Q: The target is an anti-sigma factor antagonist from Bacteroidota.

Target sequence: MLVIDKNNPGYVVASFPQDKQRLNVVVSDEFKKQLYKLIDDGASVVIVDFTHVDFIDSSGFGAIVATFNHARNHQVTFKLCCIASSVMNLIKITKLDQVLQIYPSLDEAIQSIS

Starting nanobody, numbered sequentially along the chain: QVQLVESGGGLVQAGGSLRLSCAASGITDDIFVMGWYRQAPGKERELVAGIFIEVGITYYADSVKGRFTISRDNAKNTVYLQMNSLKPEDTAVYYCAAVDADEDGRSYWGQGTQVTVSS

Backbone model:
Amino acid sequence: MLVIDKNNPGYVVASFPQDKQRLNVVVSDEFKKQLYKLIDDGASVVIVDFTHVDFIDSSGFGAIVATFNHARNHQVTFKLCCIASSVMNLIKITKLDQVLQIYPSLDEAIQSIS
Amino acid sequence: QVQLVESGGGLVQAGGSLRLSCAASGITDDIFVMGWYRQAPGKERELVAGIFIEVGITYYADSVKGRFTISRDNAKNTVYLQMNSLKPEDTAVYYCAAVDADEDGRSYWGQGTQVTVSS
């Protein structure tokens, strides 16, 4: 479900190719599986680009947080970008923005690595 | 109507432990996250720990990870915070919150319980 761009020194970008993607119980296990593989294979920095995601439910948020916990346990930097404003409201209400590294754009996420 | 009632706060010596409870009533299937937040005098309210109700995934602020554990009763809408190795810096009013899964996102807050850690 994710497109993985490994052509960058020092970081990997995962993105959603399908427009109007929903991150829900149907896809959350595959989302985790793909990102865990990047982490387990030794990525230093993983950036997930949410440009095409317009909805995330509790299963999707759970998958994001589980991936964050997994990355932290493997000393892998995990960053998110381009999260839709409707999704950001839930992140701010839950204070997940105090745990997750979230950027308005891919460029800003990349710049934050140094 | 969602109502949250915290309990278990108090005065404890540094290095000690406390267990906070949050009993939720009026909860529907729409609540997707419950959590603990705290506010010290002169500071903003900050995250302590959260739990996704459906999937059981937990998350923690860096300042408490490894010392605090959030959990819930499988049969009840009750959430706990086990606080171990308490430090004076943990002194704050602790609030339970529940976040609704509807599209507008709505949060419900308890009245808070004081935790004071003496040196």
């Amino acid at each position: 479900m994710l497109v993985i761009d490994k052509n960058n020194p020092g970081y990997v970008v995962a993105s959603f190719p399908q427009d109007k993607q929903r991150l829900n119980v149907v896809v959350s296990d595959e989302f985790k599986k793909q990102l865990y593989k990047l982490i387990d294979d030794g990525a230093s920095v993983v950036i997930v680009d949410f440009t095409h995601v317009d909805f995330i439910d509790s299963s999707g948020f759970g998958a994001i947080v589980a991936t964050f916990n997994h990355a932290r346990n493997h000393q892998v930097t995990f960053k998110l970008c381009c999260i839709a404003s409707s999704v950001m409201n839930l992140i701010k209400i839950t204070k997940l923005d105090q745990v997750l590294q979230i950027y308005p754009s891919l460029d800003e996420a990349i710049q934050s690595i140094s | 109507q969602v109502q949250l009632v915290e309990s278990g706060g108090g005065l404890v010596q540094a290095g000690g432990s406390l267990r906070l409870s949050c009993a939720a009533s009026g909860i529907t299937d729409d609540i997707f996250v419950m959590g603990w937040y705290r506010q010290a005098p002169g500071k903003e309210r900050e995250l302590v720990a959260g739990i996704f109700i459906e999937v059981g995934i937990t998350y923690y602020a860096d300042s408490v990870k490894g010392r605090f554990t959030i959990s819930r009763d499988n049969a009840k809408n009750t959430v706990y915070l086990q606080m171990n190795s308490l430090k004076p810096e943990d002194t704050a009013v602790y609030y339970c919150a529940a976040v609704d899964a509807d599209e507008d996102g709505r949060s419900y807050w308890g009245q808070g319980t004081q935790v004071t850690v003496s040196s």

All structures and binding effects here are computed, and none is measured.

What does p.Gly105Gln do in round 1?

A: It gives a better predicted binder, which becomes the parent. Gly105, in CDR3, only grazes the target's Asn89, Leu90 and Ile93. Glutamine supplies a side chain that hydrogen-bonds to Asn89 and rests against Leu90, probably suiting a spot where polar and nonpolar groups meet.

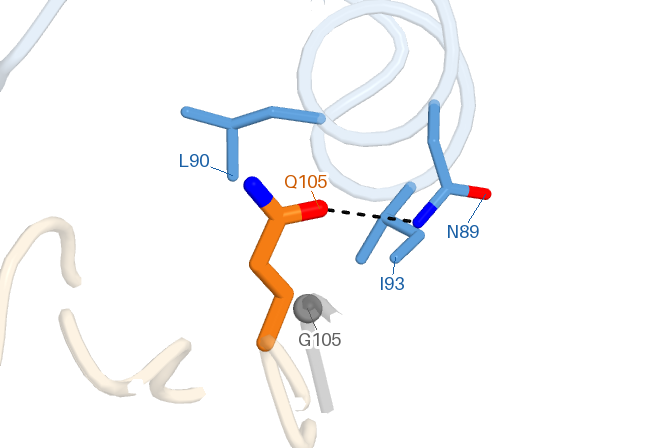
p.Gly105Gln near Asn89, Leu90 and Ile93, with the old residue gray, the new one orange and target residues blue. Only one of the repeated predictions is pictured each time, with dashes for its possible hydrogen bonds; the discussion ignores those that don't recur across predictions.

Q: Round 2 brings p.Phe52Asp + p.Gln105Pro. What happens?

A: This is a far poorer predicted binder, with no reliable placement on the target. In the parent, Phe52 of CDR2 covers the target's Phe61, Gly62 and Val65, an unwelcoming surface for a negative charge. Proline also removes the amide that bonds to the target's Asn89 and constrains CDR3. Either mutation could be responsible.

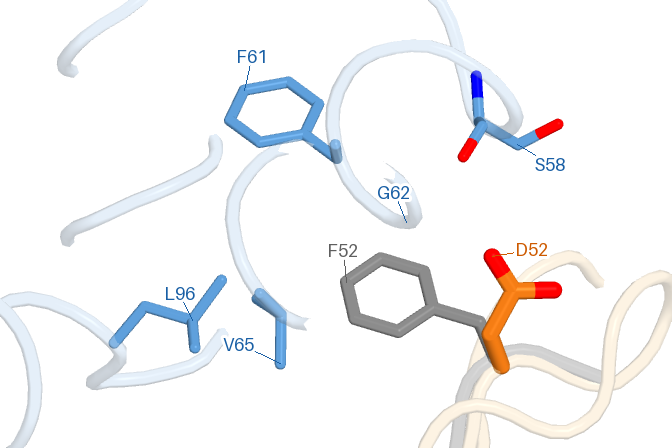
p.Phe52Asp overlaid on the parent's pose, near target Ser58, Phe61, Gly62 and Val65.

Q: And p.Phe32Ile + p.Ile57Trp in round 3?

A: The pair makes a much poorer predicted binder, whose docking is uncertain. The parent's Phe32, in CDR1, touches the target's Asp57, Ser58, Phe61 and Leu90, while its Ile57, in CDR2, lies against a target helix at Gly62, Val65 and Ala66. Losing the first ring or crowding that helix with tryptophan might each hurt.

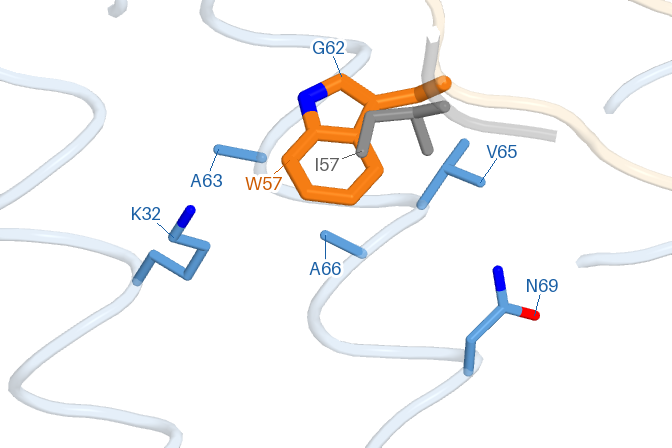
p.Ile57Trp beside target Gly62, Val65, Ala66 and Asn69.

Q: How does p.Val99Ile fare in round 4?

A: It is an equally good predicted binder, and the parent stays. At this CDR3 position, valine and isoleucine both meet the target's Ile93 and Thr94. The extra carbon finds no new partner.

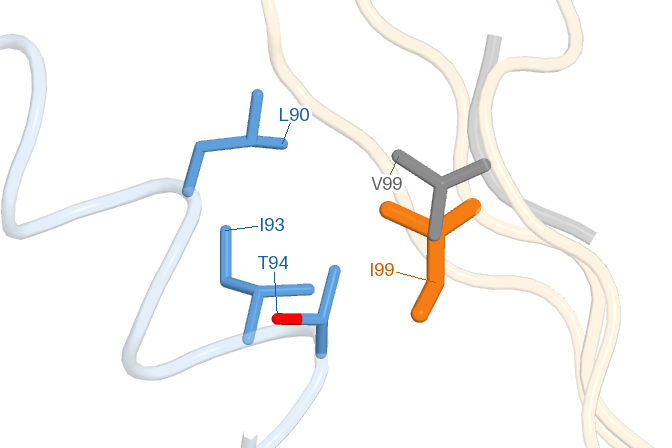
p.Val99Ile with target Leu90, Ile93 and Thr94.

Q: What about round 5, p.Phe32Trp + p.Val99Leu?

A: The result is a comparable predicted binder and is not kept. Trp32 preserves the phenylalanine's contacts with the target's Asp57, Ser58, Phe61 and Leu90, and Leu99 still meets Ile93 and Thr94. The binder's Ala101 now touches the target's Leu90. A larger aromatic and a different aliphatic seem tolerated together.

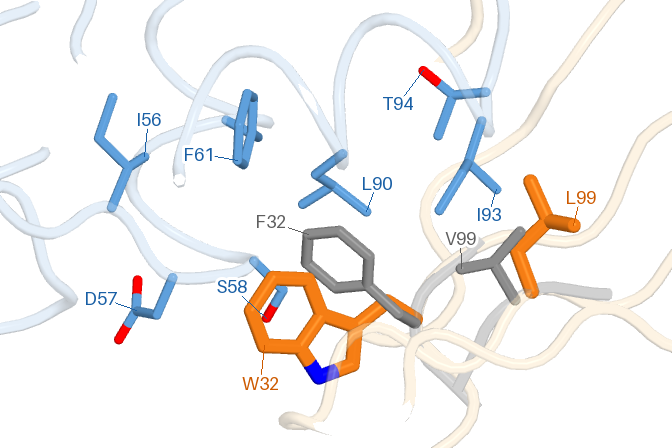
p.Phe32Trp + p.Val99Leu among target Ser58, Phe61, Leu90, Ile93 and Thr94.

Q: Round 6 is p.Phe52His + p.Glu54Arg, both in CDR2. What follows?

A: A better predicted binder, and both mutations enter the parent. His52 gives up the phenylalanine's contacts with the target's Phe61, Gly62 and Val65, instead touching Ser58 and hydrogen-bonding to its backbone. The binder's Val33 and Tyr59 now reach the target's Phe61, and its Ser107 reaches Ile93. Histidine's polar ring may anchor the loop while making room for its neighbors. Position 54 has no lasting target contact before or after, but its charge reversal could contribute.

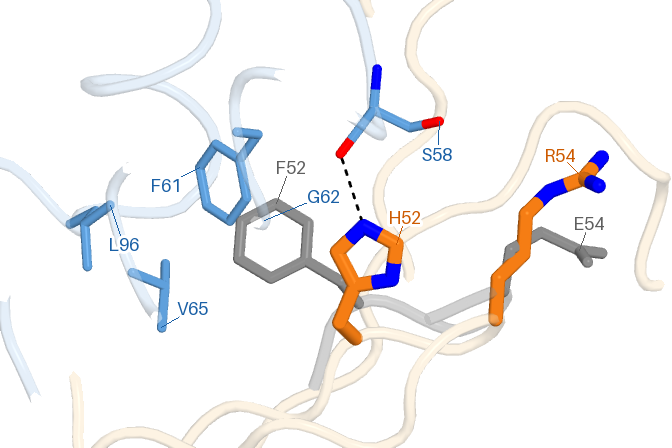
p.Phe52His + p.Glu54Arg, with target Ser58, Phe61, Gly62 and Val65.

Q: What comes of p.Tyr59Val + p.Ala101Asn in round 7?

A: The variant is a far poorer predicted binder. Tyr59, in CDR2, spans the target's Phe61, Val65 and Leu96, whereas valine touches the target's Val65, Phe68 and Val99. In CDR3, Asn101 loses alanine's faint contact with the target's Leu90. The binder's Phe32 and Val33 also leave Phe61, and its Ser107 leaves Ile93. Uncovering Phe61 is a plausible cause, though neither mutation is isolated.

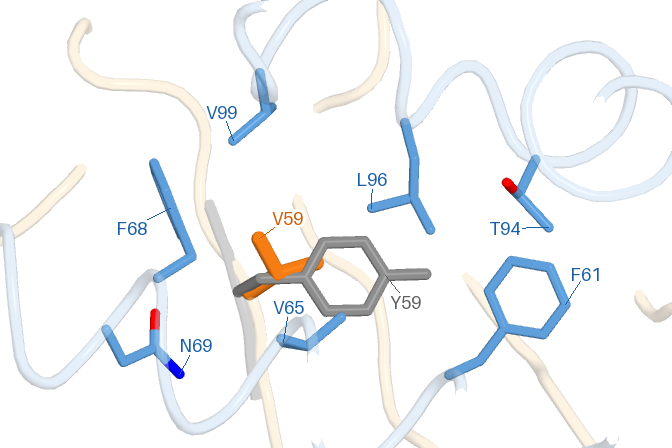
p.Tyr59Val near target Phe61, Val65, Phe68, Leu96 and Val99.

Q: In round 8, what is the effect of p.Phe32Tyr + p.Ile57Trp?

A: They produce a much poorer predicted binder that lacks a dependable pose. The parent's Phe32 nestles among the target's Ser58, Phe61, Leu90 and Thr94, where an added hydroxyl may fit badly. Its Ile57 sits against the target's Val65 and Ala66. Trp57 also features in round 3, which casts suspicion on its bulk without proving it responsible.

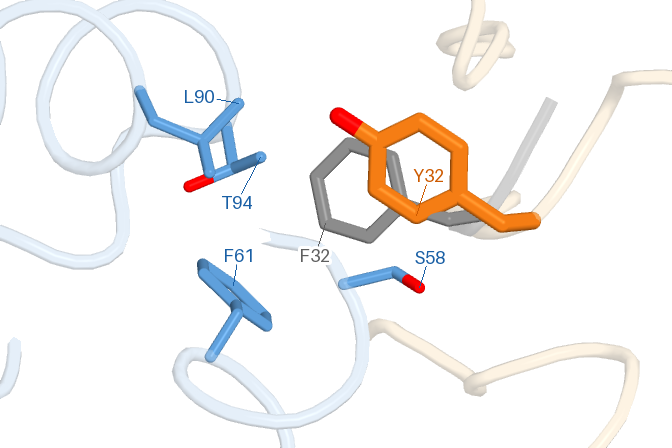
p.Phe32Tyr overlaid on the parent's pose, with target Ser58, Phe61, Leu90 and Thr94.

Q: And round 9, with p.Ile57Val + p.Ala101Gly?

A: This pair yields a better predicted binder and is carried forward. Val57 retains isoleucine's contacts with the target's Val65 and Ala66, and Gly101, like alanine, only brushes Leu90. Packing against the target's Thr94 passes from the binder's Tyr37 to its Val33. Smaller residues may let the loops settle more comfortably, but the contacts do not clearly explain the gain.

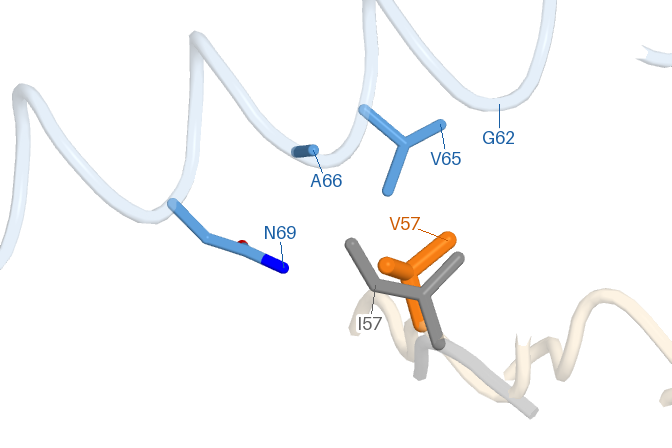
p.Ile57Val facing target Gly62, Val65, Ala66 and Asn69.

Q: Round 10 applies p.Val99Ile to this parent. How does it compare?

A: It is neither a better nor a poorer predicted binder, so valine remains. Both side chains touch the target's Ile93 and Thr94. Packing against Thr94 shifts from the binder's Val33 back to Tyr37, apparently an even trade.

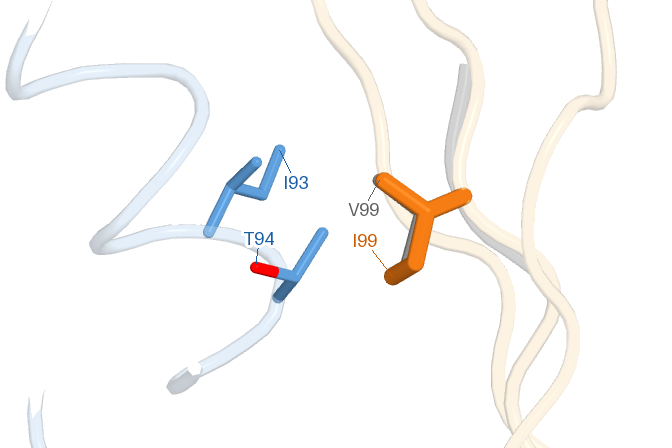
p.Val99Ile beside target Ile93 and Thr94.

Q: What does p.Thr58Glu + p.Ser107Lys do in round 11?

A: It gives a similar predicted binder, and the parent is unchanged. The binder's residue 58, in CDR2, bonds to the target's Asn69 through its backbone, which glutamate does too. In CDR3, Lys107 keeps serine's contact with the target's Ile93 and adds a hydrogen bond to its backbone. Meanwhile, framework Leu47 loses its backbone bond to the target's Gln98, perhaps offsetting the addition.

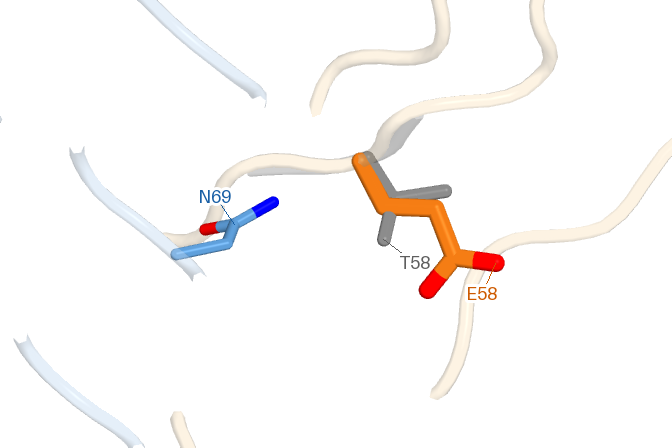
p.Thr58Glu next to target Asn69.

Q: How about p.Arg106Val in round 12?

A: That alone makes a far poorer predicted binder, with no trustworthy pose. The parent's Arg106 only skims the target's Ile93, so its contacts do not account for the drop. Arginine may support the shape of CDR3 or supply a useful charge.

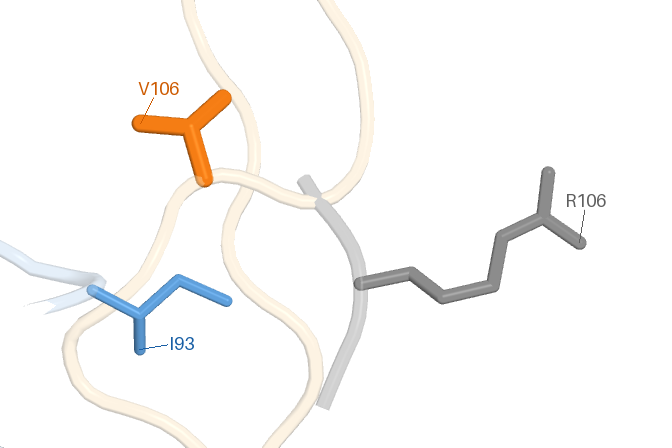
p.Arg106Val overlaid on the parent's pose, near target Ile93.

Q: Round 13 changes CDR1 with p.Asp30Ser + p.Phe32Leu. What is the outcome?

A: A much poorer predicted binder. Position 30 has no persistent target contact in either form. Leu32 still touches the target's Ser58, Phe61 and Leu90, but misses Thr94, which phenylalanine reaches. The binder's Val33 and Tyr59 both lose Phe61, although its Tyr37 gains packing against Thr94 and its His52 gains a hydrogen bond to Ser58.

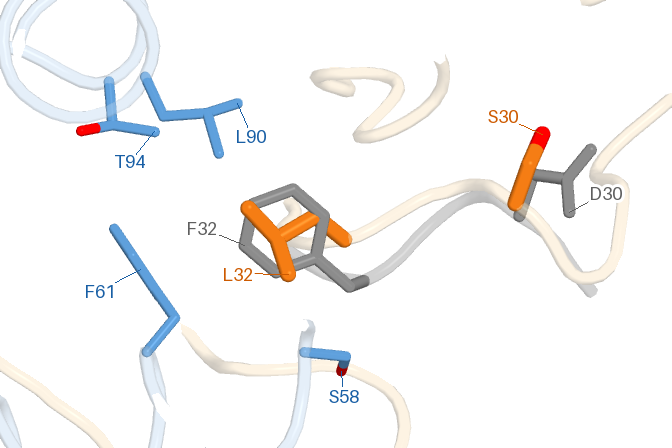
p.Asp30Ser + p.Phe32Leu, with target Ser58, Phe61, Leu90 and Thr94.

Q: And p.Phe32Leu by itself, in round 14?

A: It too is a far poorer predicted binder, so the leucine is enough to do the damage. Leu32 again misses the target's Thr94, the binder's Val33 loses it as well, and Tyr59 comes off the target's Phe61. New contacts from the binder's Tyr37 to Thr94, and from His52 to Ser58 and Gly62, do not compensate. A broad, flat ring probably fills this site and supports the surrounding packing.

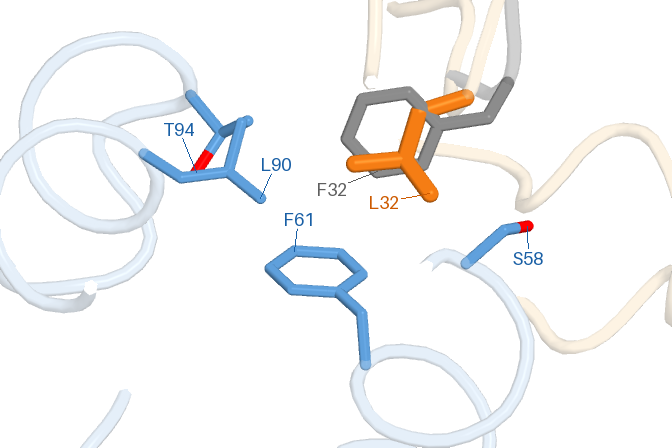
p.Phe32Leu among target Ser58, Phe61, Leu90 and Thr94.

Q: What happens in round 15 with p.Val33Thr + p.Val99Ile?

A: The combination is a poorer predicted binder. Val33, in CDR1, contacts the target's Phe61 and Thr94, while threonine only grazes Thr94. The binder's Ile99 keeps the usual contacts with Ile93 and Thr94, and its Tyr37 picks up Thr94. Since p.Val99Ile alone is neutral in this parent, the likely cause is swapping a methyl for a hydroxyl at position 33, against a nonpolar surface.

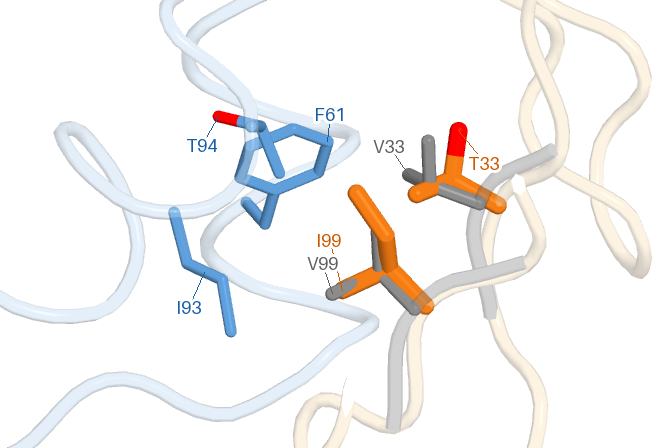
p.Val33Thr + p.Val99Ile near target Phe61, Ile93 and Thr94.

Q: Round 16 is p.Tyr59Asp + p.Arg106Gln. How does it do?

A: It is a far poorer predicted binder and cannot be placed with confidence. The parent's Tyr59 lies across the target's Phe61, Val65 and Leu96 and hydrogen-bonds to the backbone of Thr94. Aspartate is short and charged, ill suited to that role. But the binder also loses Arg106, near the target's Ile93, and round 12 shows that position to be sensitive, so the blame cannot be divided.

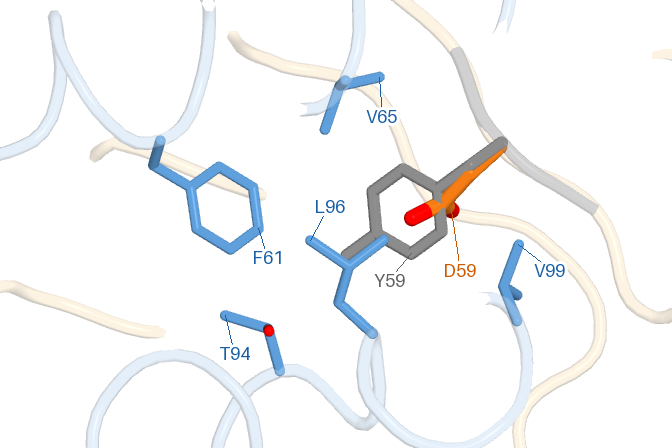
p.Tyr59Asp overlaid on the parent's pose, with target Phe61, Val65, Thr94 and Leu96.

Q: What does p.Ser107Leu bring in round 17?

A: A poorer predicted binder. Serine and leucine both touch the target's Ile93, so the contacts leave this unexplained. Lysine is tolerated here alongside p.Thr58Glu, which suggests that polarity may matter more than size.

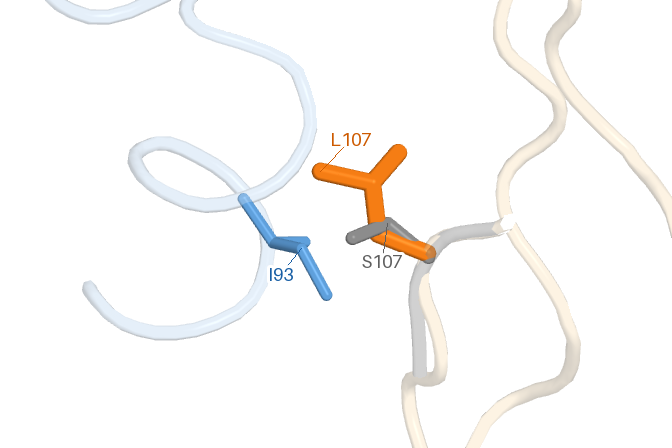
p.Ser107Leu beside target Ile93.

Q: And p.Thr58Ala in round 18?

A: It is about as good a predicted binder as the parent, which is retained. The hydrogen bond to the target's Asn69 survives because it uses the binder's backbone, so the side chain seems to matter little.

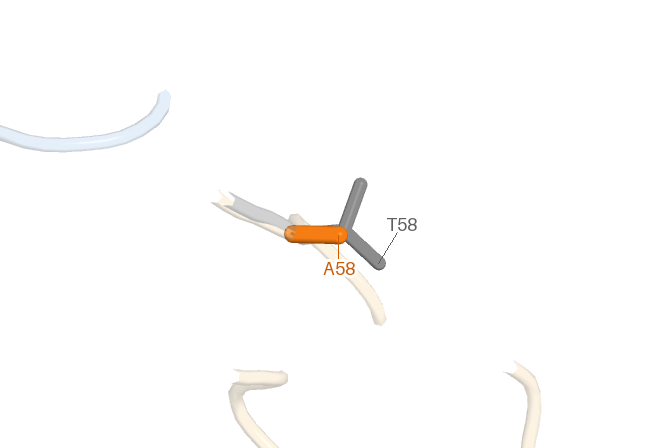
p.Thr58Ala, with no target residue near enough to be drawn.

Q: Which design is best overall?

A: The one from round 9, carrying p.Phe52His + p.Glu54Arg + p.Ile57Val + p.Ala101Gly + p.Gly105Gln. It is a far better predicted binder than the start, with a confidently modelled interface.

Its sequence is: QVQLVESGGGLVQAGGSLRLSCAASGITDDIFVMGWYRQAPGKERELVAGIHIRVGVTYYADSVKGRFTISRDNAKNTVYLQMNSLKPEDTAVYYCAAVDGDEDQRSYWGQGTQVTVSS

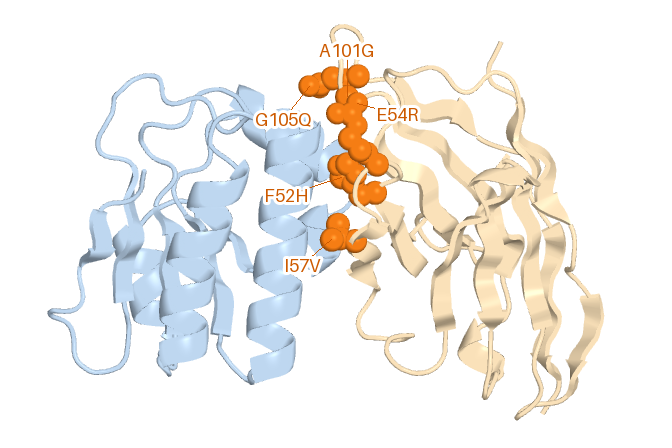
The final complex, with the target pale blue, the binder pale orange and the side chains that differ from the start as orange spheres.

Q: What does this target want from a binder?

A: The predictions favor covering its largely nonpolar patch of Phe61, Val65, Leu90, Ile93, Thr94 and Leu96. On the binder, that means an aromatic at 32, preferably phenylalanine, nonpolar valine at 33, tyrosine at 59 and an aliphatic at 99. Compact Val57 suits the target's Val65 and Ala66, and His52 bonds to the backbone of Ser58, though each arrives with a second mutation.

Position 58 accepts varied side chains. In CDR3, the predictions favor keeping Arg106, a polar residue at 107 and Gln105, although its early contacts are not evident in the final model. The framework also takes part, untested by mutation: Tyr37 and Leu47 flank the target's Lys95, and Asp62 forms a salt bridge with the target's Arg72.

The predictions disfavor leucine at binder positions 32 and 107, valine at 106 and probably threonine at 33. On the weaker evidence of paired mutations, they also argue against aspartate at 52, tryptophan at 57, proline at 105 and short side chains at 59.